The starting design is a 126-residue nanobody that has no reliably modelled position on its target, a helix-turn-helix protein from Pseudomonadota. All structures and binding effects described here are predicted by computation, not measured.

Target sequence: MTSKWSLVKTGETPSRQFNGHAINEGMTTQNRPFAEIAYRIKWHRSLMGLDQKTYAAKAGITRSSLNNWESGDYRLSLDGGLALRRTFGLSLDFMYEGIDDALPMSLRQAWRESPDERHSK

Starting nanobody: QVQLQESGGGLVQPGSSLRLSCAASGFTFSRRFMHWVRQAPGKGPEWVSIILSRGSFTNYATSVKGRFSISRDNPSKTLYLQMNSLRPEDSAVYYCARKDIPSLKDDDIFAGFDYRGQGTQVTVSS

Computed backbone of the complex, before any changes:
């Protein structure tokens, strides 16, 4: 069984400089109608260090629903948002609108320290 | 070029403590989130911990929470993992790793890592 972890670089690879703005490889949902909601959910899941199966199980949602929301093709359902809020403390206005004022302090600090991957320099 | 070098592993008895270090170079360490990942022989990798660029937020896998502590010293470009109350199941090769952006793959929490070190072996004998 080949682990994707084994493919992570150990350094020493020359890199090419690029010009201009990289709206980049971490966002496969460019132009998707709910890409921003998807990004915020994936951002949080990455901070928690959980795969989709475990994250969904903790929140009491199905993995297939989580996958649909993380694709950016489907809007996070209200029941899904309430489950995520109840489980992880993600505020609804954060998930739907990107407003971080009601996030728990540690998550709010983490969000504000995160670069804007959509327009990173 | 990006380089990460882990050190501080060894053979210890259960209940012991170890402190791992990771020396970073070739990138702006103070602007990057850093992670620890471990892999036991014959098993898949297991995410262990994250620390944000300024150290204001940390998180841990449930299996190590309360026993392990991640920290960083940005002036010296060094990442640390303090491991207390070690158990035989903590035996693994431990890697420090850099993540570029949140993973977009559904089931692969490791898809967003771009660089890791060579690893340092921790063996906890029963």
């Amino acid at each position: 069984m080949t682990s994707k972890w084994s493919l992570v670089k150990t350094g020493e690879t020359p890199s090419r400089q690029f010009n201009g703005h990289a709206i980049n490889e971490g966002m496969t949902t460019q132009n998707r109608p709910f890409a921003e909601i998807a990004y915020r959910i994936k951002w949080h899941r990455s901070l928690m260090g959980l795969d989709q199966k475990t994250y969904a199980a903790k929140a009491g949602i199905t993995r297939s629903s989580l996958n649909n929301w993380e694709s950016g093709d489907y809007r996070l359902s209200l029941d899904g948002g309430l489950a995520l809020r109840r489980t992880f403390g993600l505020s609804l206005d954060f998930m739907y609108e990107g407003i971080d004022d009601a996030l728990p302090m540690s998550l709010r600090q983490a969000w504000r320290e995160s670069p804007d991957e959509r327009h990173s320099k | 070029q990006v380089q990460l070098q882990e050190s501080g592993g060894g053979l210890v008895q259960p209940g012991s403590s170890l402190r791992l270090s990771c020396a970073a170079s070739g990138f702006t360490f103070s602007r990057r989130f850093m992670h620890w990942v471990r892999q036991a022989p014959g098993k898949g990798p297991e995410w262990v911990s994250i620390i944000l660029s300024r150290g204001s937020f940390t998180n841990y896998a449930t299996s190590v929470k309360g026993r392990f502590s991640i920290s960083r010293d940005n002036p010296s470009k060094t990442l640390y993992l303090q491991m207390n109350s070690l158990r035989p199941e903590d035996s693994a090769v431990y890697y420090c790793a850099r993540k570029d952006i949140p993973s977009l793959k559904d089931d692969d929490i490791f898809a967003g890592f771009d660089y890791r070190g060579q690893g340092t072996q921790v063996t906890v004998s029963s």

Residues are numbered sequentially along each chain, not by an antibody scheme.

The first candidate combines Ser53→Leu and Asn59→Trp in CDR2, and is predicted to bind worse than the start. Both mutations replace small polar groups with bulky hydrophobic ones, but their effects cannot be separated or traced to contacts. The start remains the current lead.

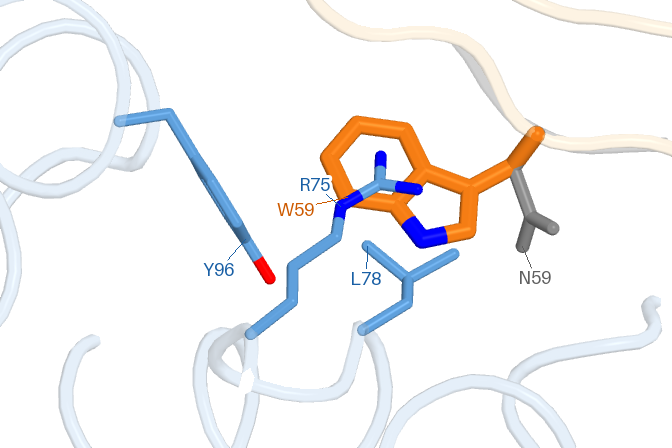
Asn59→Trp near target Arg75, Leu78 and Tyr96 (blue), with the old side chain (gray) overlaid on the pose of the new one (orange). In every panel, a dashed line is a polar contact in that particular model; a bond that most other predictions lack is treated as absent in the text.

With Asp106→Arg in CDR3, predicted affinity decreases. The mutation reverses a charge and lengthens the side chain, and without a dependable pose we cannot say which matters.

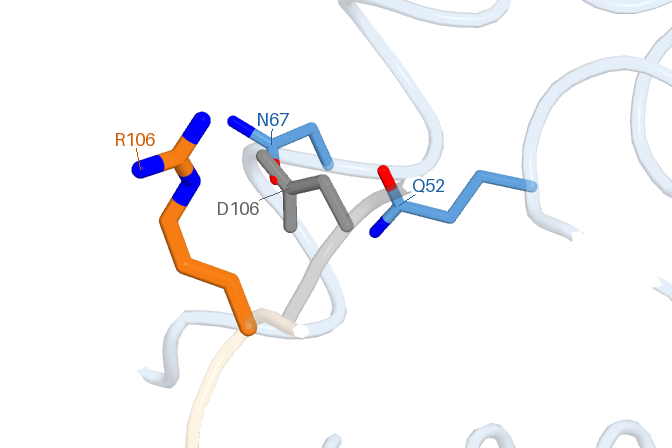
Asp106→Arg near target Gln52 and Asn67, with the old binder overlaid on the new pose.

Asp108→Asn, in the same loop, is computed to be unfavorable. The amide keeps roughly the same shape, which suggests that the carboxylate is useful, although no partner can be assigned.

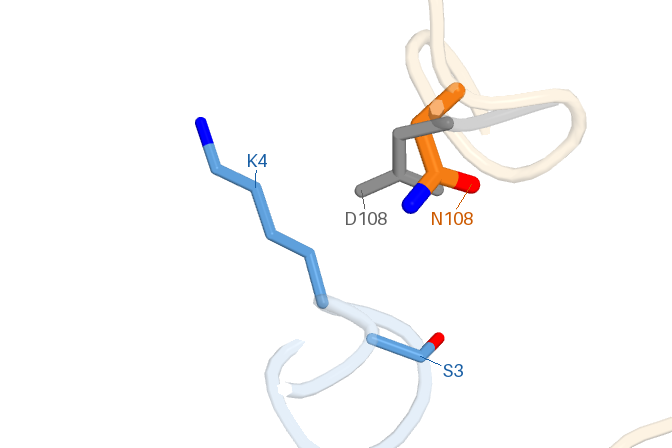
Asp108→Asn beside target Ser3 and Lys4.

Lys105→Arg leaves predicted affinity about the same. This CDR3 position stays positive, the nanobody's placement stays uncertain, and the mutation is not kept.

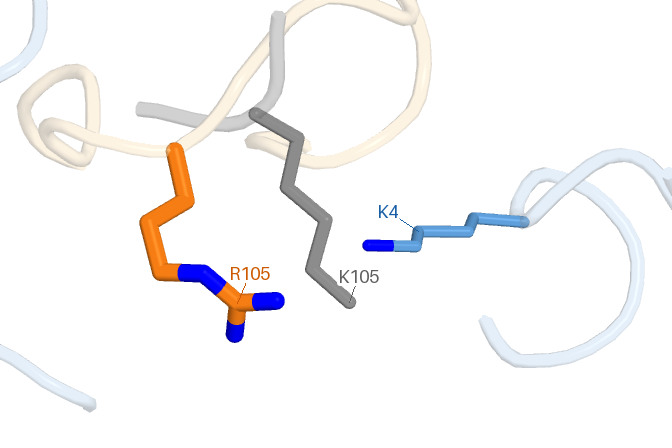
Lys105→Arg beside target Lys4.

The candidate carrying Leu52→Glu is predicted to bind worse. A negative charge replaces a hydrophobic group in CDR2, with no trustworthy contacts to explain the cost.

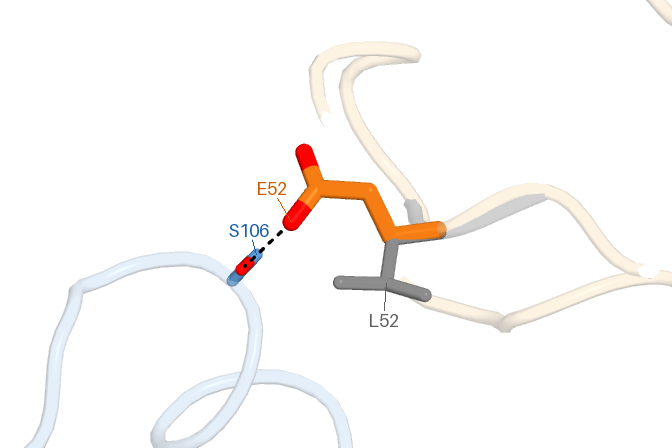
Leu52→Glu near target Ser106, with the old binder overlaid on the new pose.

For Asn59→Ile, predicted affinity decreases. Isoleucine cannot make the amide's hydrogen bonds, a plausible reason that the unsettled pose cannot confirm.

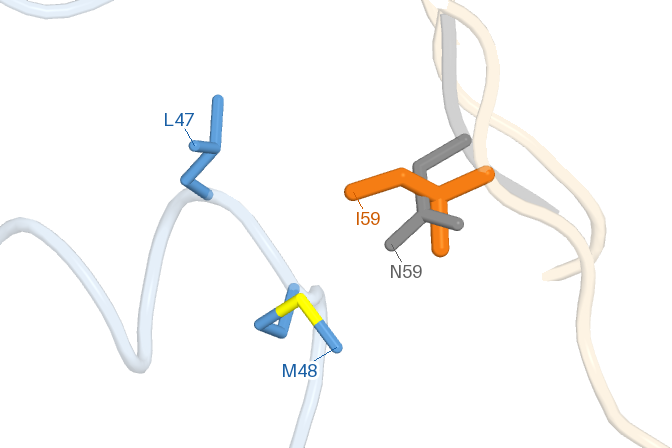
Asn59→Ile beside target Leu47 and Met48.

Phe33→Tyr in CDR1 is computed to be favorable, and this candidate becomes the current lead. The nanobody now takes a well-defined position, in which Tyr33 hydrogen-bonds to Trp43 on a target helix and rests against target loop residues Ser114 and Pro115. Only a hydroxyl has been added, so its hydrogen bonding may help settle the ring here.

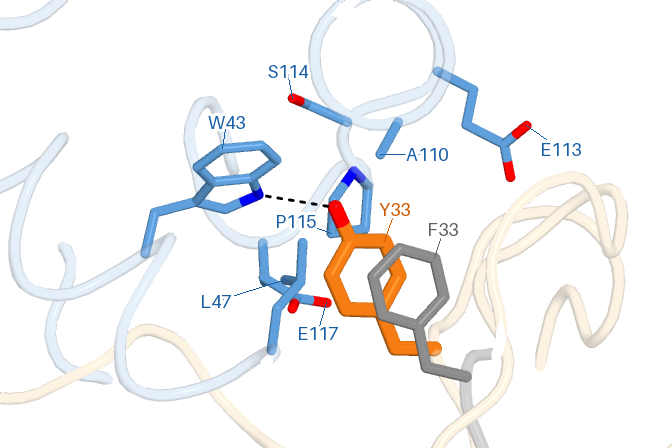
Phe33→Tyr among target residues including Trp43, Ser114 and Pro115.

Adding Leu52→Thr gives a candidate predicted to bind far better, and the mutation is carried forward. Leu52 lies against target Leu47 and Ala110, whereas Thr52 keeps the Ala110 contact and hydrogen-bonds to target Glu113. Binder Tyr33 now reaches Leu47 and bonds to the Ala110 backbone. At target Lys42, packing by binder Leu104 appears and a backbone hydrogen bond from binder Ser103 disappears. The smaller threonine probably both supplies a polar partner and makes room for the tyrosine.

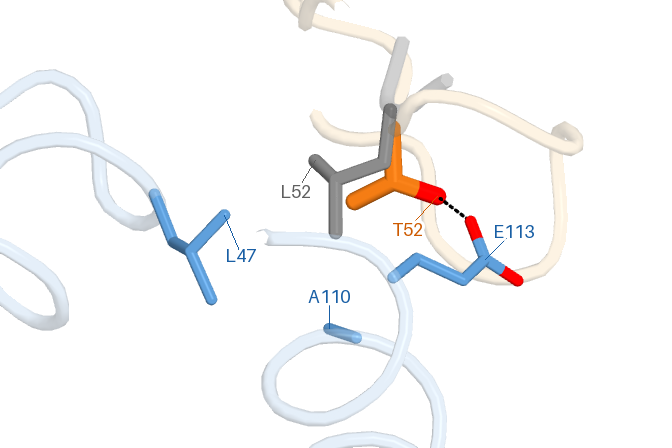
Leu52→Thr with target Leu47, Ala110 and Glu113.

Together, Arg32→Asn in CDR1 and Ile109→Asn in CDR3 are computed to be unfavorable. In the current lead, Arg32 forms a salt bridge with target Asp116, and Ile109 sits against target Leu50 and Asp51. Neither asparagine holds a lasting contact. The nanobody shifts, and its framework residues Val37 and Pro45 leave target Trp5. Either mutation could be responsible, and neither is kept.

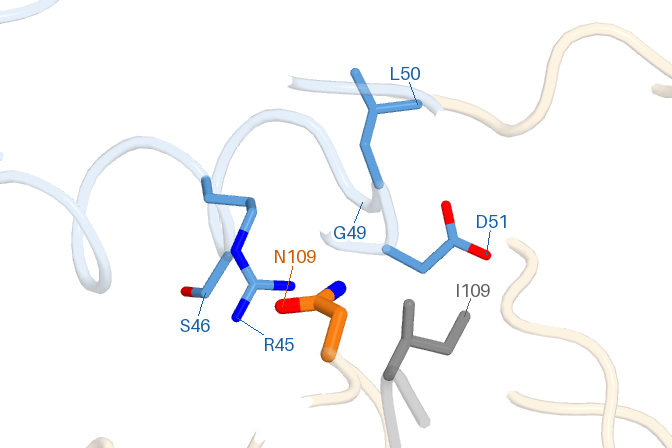
Ile109→Asn near target Gly49, Leu50 and Asp51.

Predicted affinity decreases with Tyr33→Lys. Lysine still touches target Leu47, but gives up the hydrogen bonds to Trp43 and the Ala110 backbone, along with packing against Trp43 and Ser114. A long, positively charged side chain seems poorly suited to this partly hydrophobic patch.

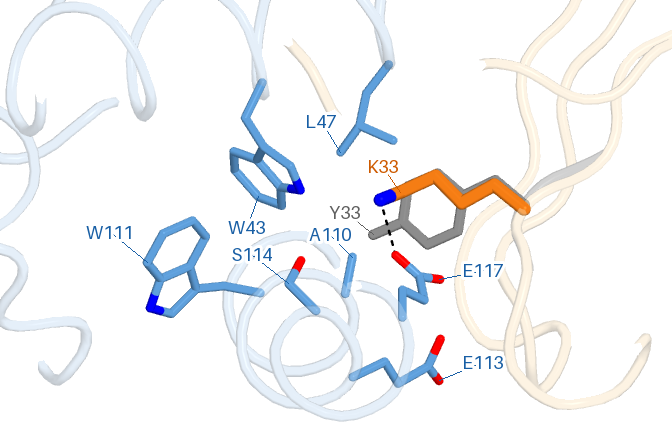
Tyr33→Lys among target residues including Trp43, Leu47 and Ala110.

Leu104→Gln in CDR3 is computed to be roughly neutral, so leucine stays. It packs against target Lys42, which glutamine only grazes, suggesting that this contact contributes little.

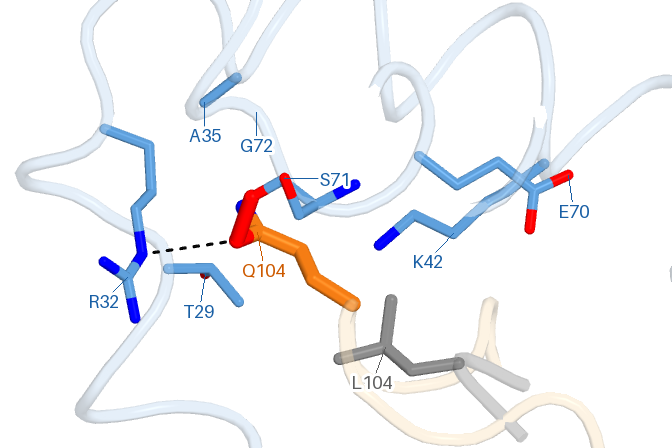
Leu104→Gln near target Lys42, Glu70 and their neighbors.

A candidate pairing Arg32→Tyr with Asp106→Gly is predicted to bind better and becomes the current lead. The salt bridge to target Asp116 is lost, and Tyr32 finds no stable partner. Asp106 only brushes target Gln52, and Gly106 is similarly slight in its contact with Arg45, Gln52 and Asn67. Next door, however, binder Asp107 gains packing against target Arg63. Glycine may let CDR3 settle differently, but neither mutation can be credited alone.

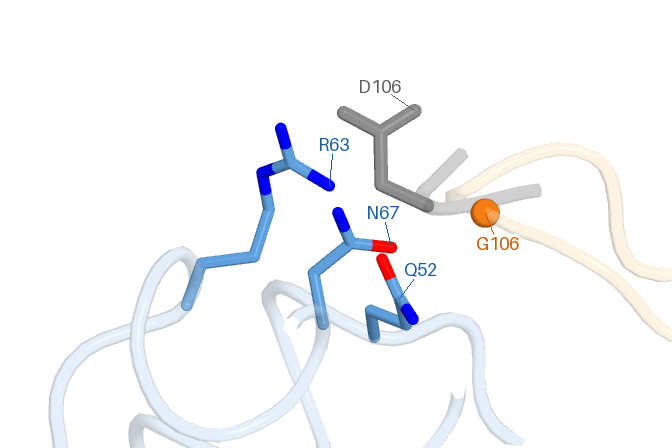
Asp106→Gly with target Gln52, Arg63 and Asn67.

With Arg54→Asp in CDR2, predicted affinity decreases sharply. Arg54 lies against target Glu113 and hydrogen-bonds to it through its own backbone, while the aspartate candidate has no reliable pose at all. Repulsion between neighboring carboxylates is a likely cause.

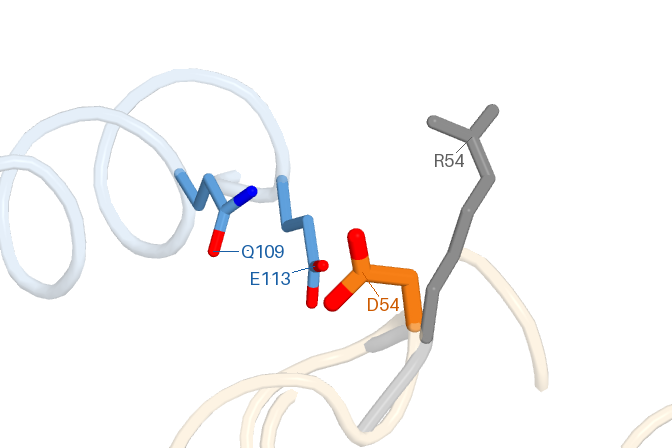
Asp54 of the Arg54→Asp candidate, overlaid on the earlier pose, near target Gln109 and Glu113.

Asp107→Asn is computed to be unfavorable. Although Asp107 sits close to the like charge of target Asp51, it hydrogen-bonds to the backbone of target Gln52 and Lys53 and packs against Gln52 and Arg63. Asparagine bonds to Gln52 and, through its backbone, to target Arg45, but loses Lys53 and Arg63. A carboxylate is a good acceptor for backbone amides, which apparently outweighs the nearby repulsion.

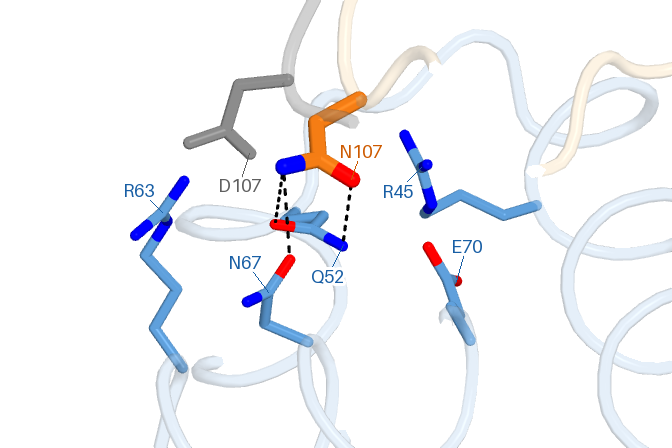
Asp107→Asn near target Arg45, Gln52 and Arg63, with the old binder overlaid on the new pose.

Combining Phe57→Ser with Asp107→Lys yields a candidate predicted to bind far worse. Phe57 in CDR2 covers target Leu47, Met48, Ser106 and Ala110, spanning two helices, whereas serine merely skims the last two residues. Lys107 replaces the aspartate's contacts with a bond from its backbone to target Arg45. The pose shifts, and binder Ile101 and Pro102 lose their hold on target Lys42. Both mutations plausibly contribute, in unknown shares.

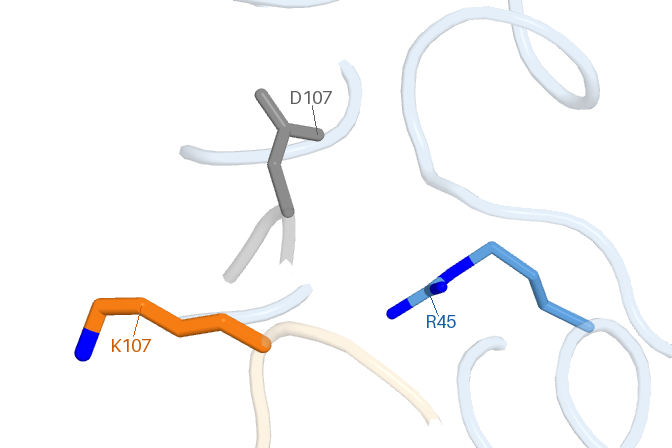
Asp107→Lys near target Arg45, with the old binder overlaid on the new pose.

The Arg54→Phe candidate is predicted to bind about as well as the current lead, and is not adopted. Phenylalanine still packs against target Glu113, although the backbone hydrogen bond goes. Binder Ser56 gains contacts with target Gln109 and Ala110, perhaps offsetting losses around Glu113. Position 54 therefore appears not to need a positive charge.

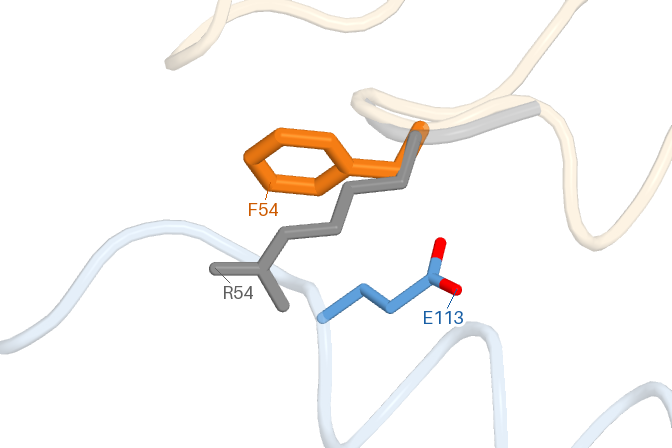
Arg54→Phe beside target Glu113.

Tyr33→Asp leaves predicted affinity essentially unchanged, and tyrosine is retained. Aspartate makes only glancing contact with target Leu47, and binder Thr52 loses its grip on Ala110 and Glu113. Elsewhere, binder Arg31, Ser56 and Phe57 gain packing against target Pro115, Gln109 and Leu107, respectively. These gains may compensate, but the contacts do not readily explain why so much loss is tolerated.

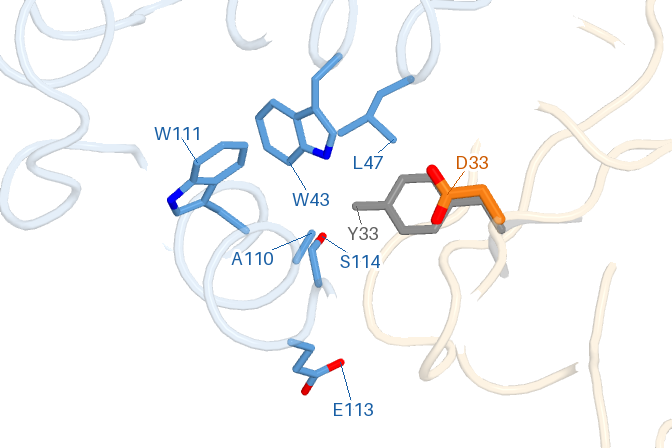
Tyr33→Asp among target residues including Trp43, Leu47 and Glu113.

Tyr33→Trp with Ile50→Thr is computed to be strongly unfavorable. Tryptophan packs against target Trp43 and Leu47 without the tyrosine's hydrogen bonds, and Thr50 in CDR2 loses the isoleucine's contact with Leu47. Binder Ser53 and Gly55 also give up contacts with target Glu113. The larger ring, the loss of hydrophobic cover, or both may be to blame.

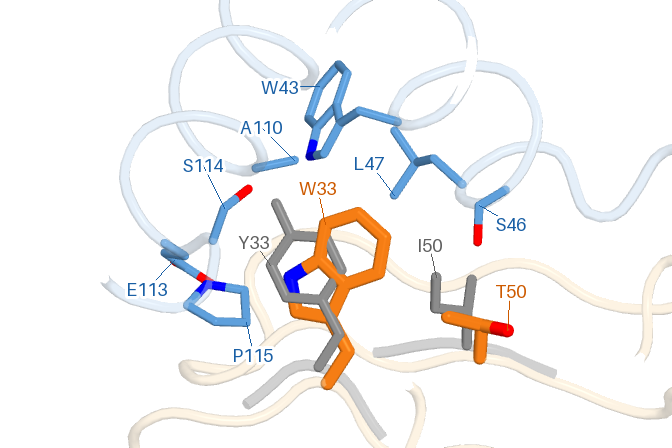
Tyr33→Trp and Ile50→Thr among target residues including Trp43, Leu47 and Glu113.

The best design of the series carries Arg32→Tyr, Phe33→Tyr, Leu52→Thr and Asp106→Gly. It is predicted to bind far better than the start, with a confidently modelled interface.

Final sequence: QVQLQESGGGLVQPGSSLRLSCAASGFTFSRYYMHWVRQAPGKGPEWVSIITSRGSFTNYATSVKGRFSISRDNPSKTLYLQMNSLRPEDSAVYYCARKDIPSLKGDDIFAGFDYRGQGTQVTVSS

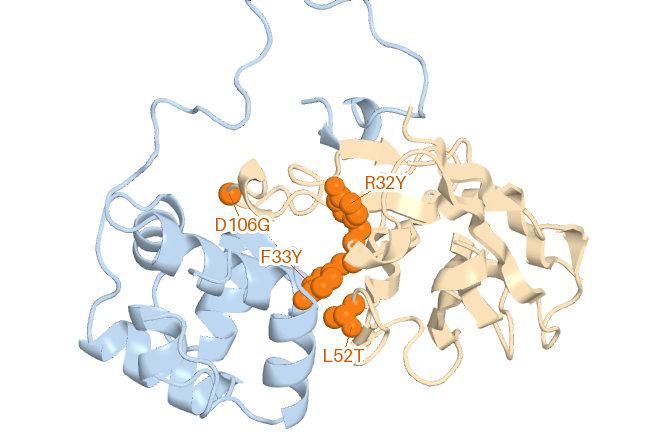
The final complex, with the target pale blue, the binder pale orange and the side chains that differ from the start as orange spheres.

Against this target, the predictions favor hydrophobic cover over the helical surface around Trp43, Leu47 and Ala110, bordered by hydrogen bonds. Binder Tyr33, Ile50 and Phe57 provide the cover, though the last two are only ever changed alongside other mutations. Position 33 does better with tyrosine than with phenylalanine or lysine, yet tolerates aspartate. Target Glu113 is cradled by binder residues 52 to 56, where the predictions favor a small hydroxyl side chain at 52 and accept arginine or phenylalanine at 54. Binder Asn59 adds a polar link to the Leu47 backbone.

In CDR3, the preference is for aspartate at 107, facing the backbone of target Gln52 and Lys53, and for glycine at 106 when paired with Tyr32 in CDR1. The model also places binder Ile101 against target Tyr39, Lys42 and Trp43, and Ile109 against Leu50. Target Trp5 is surrounded by binder residues including Val37, Pro45, Tyr95, Phe110 and Phe113, a cluster that no mutation tests directly. The predictions argue against acidic residues at binder positions 52 and 54, lysine at 33, arginine at 106, a hydrophobic replacement at 59, and neutralizing Asp107 or Asp108.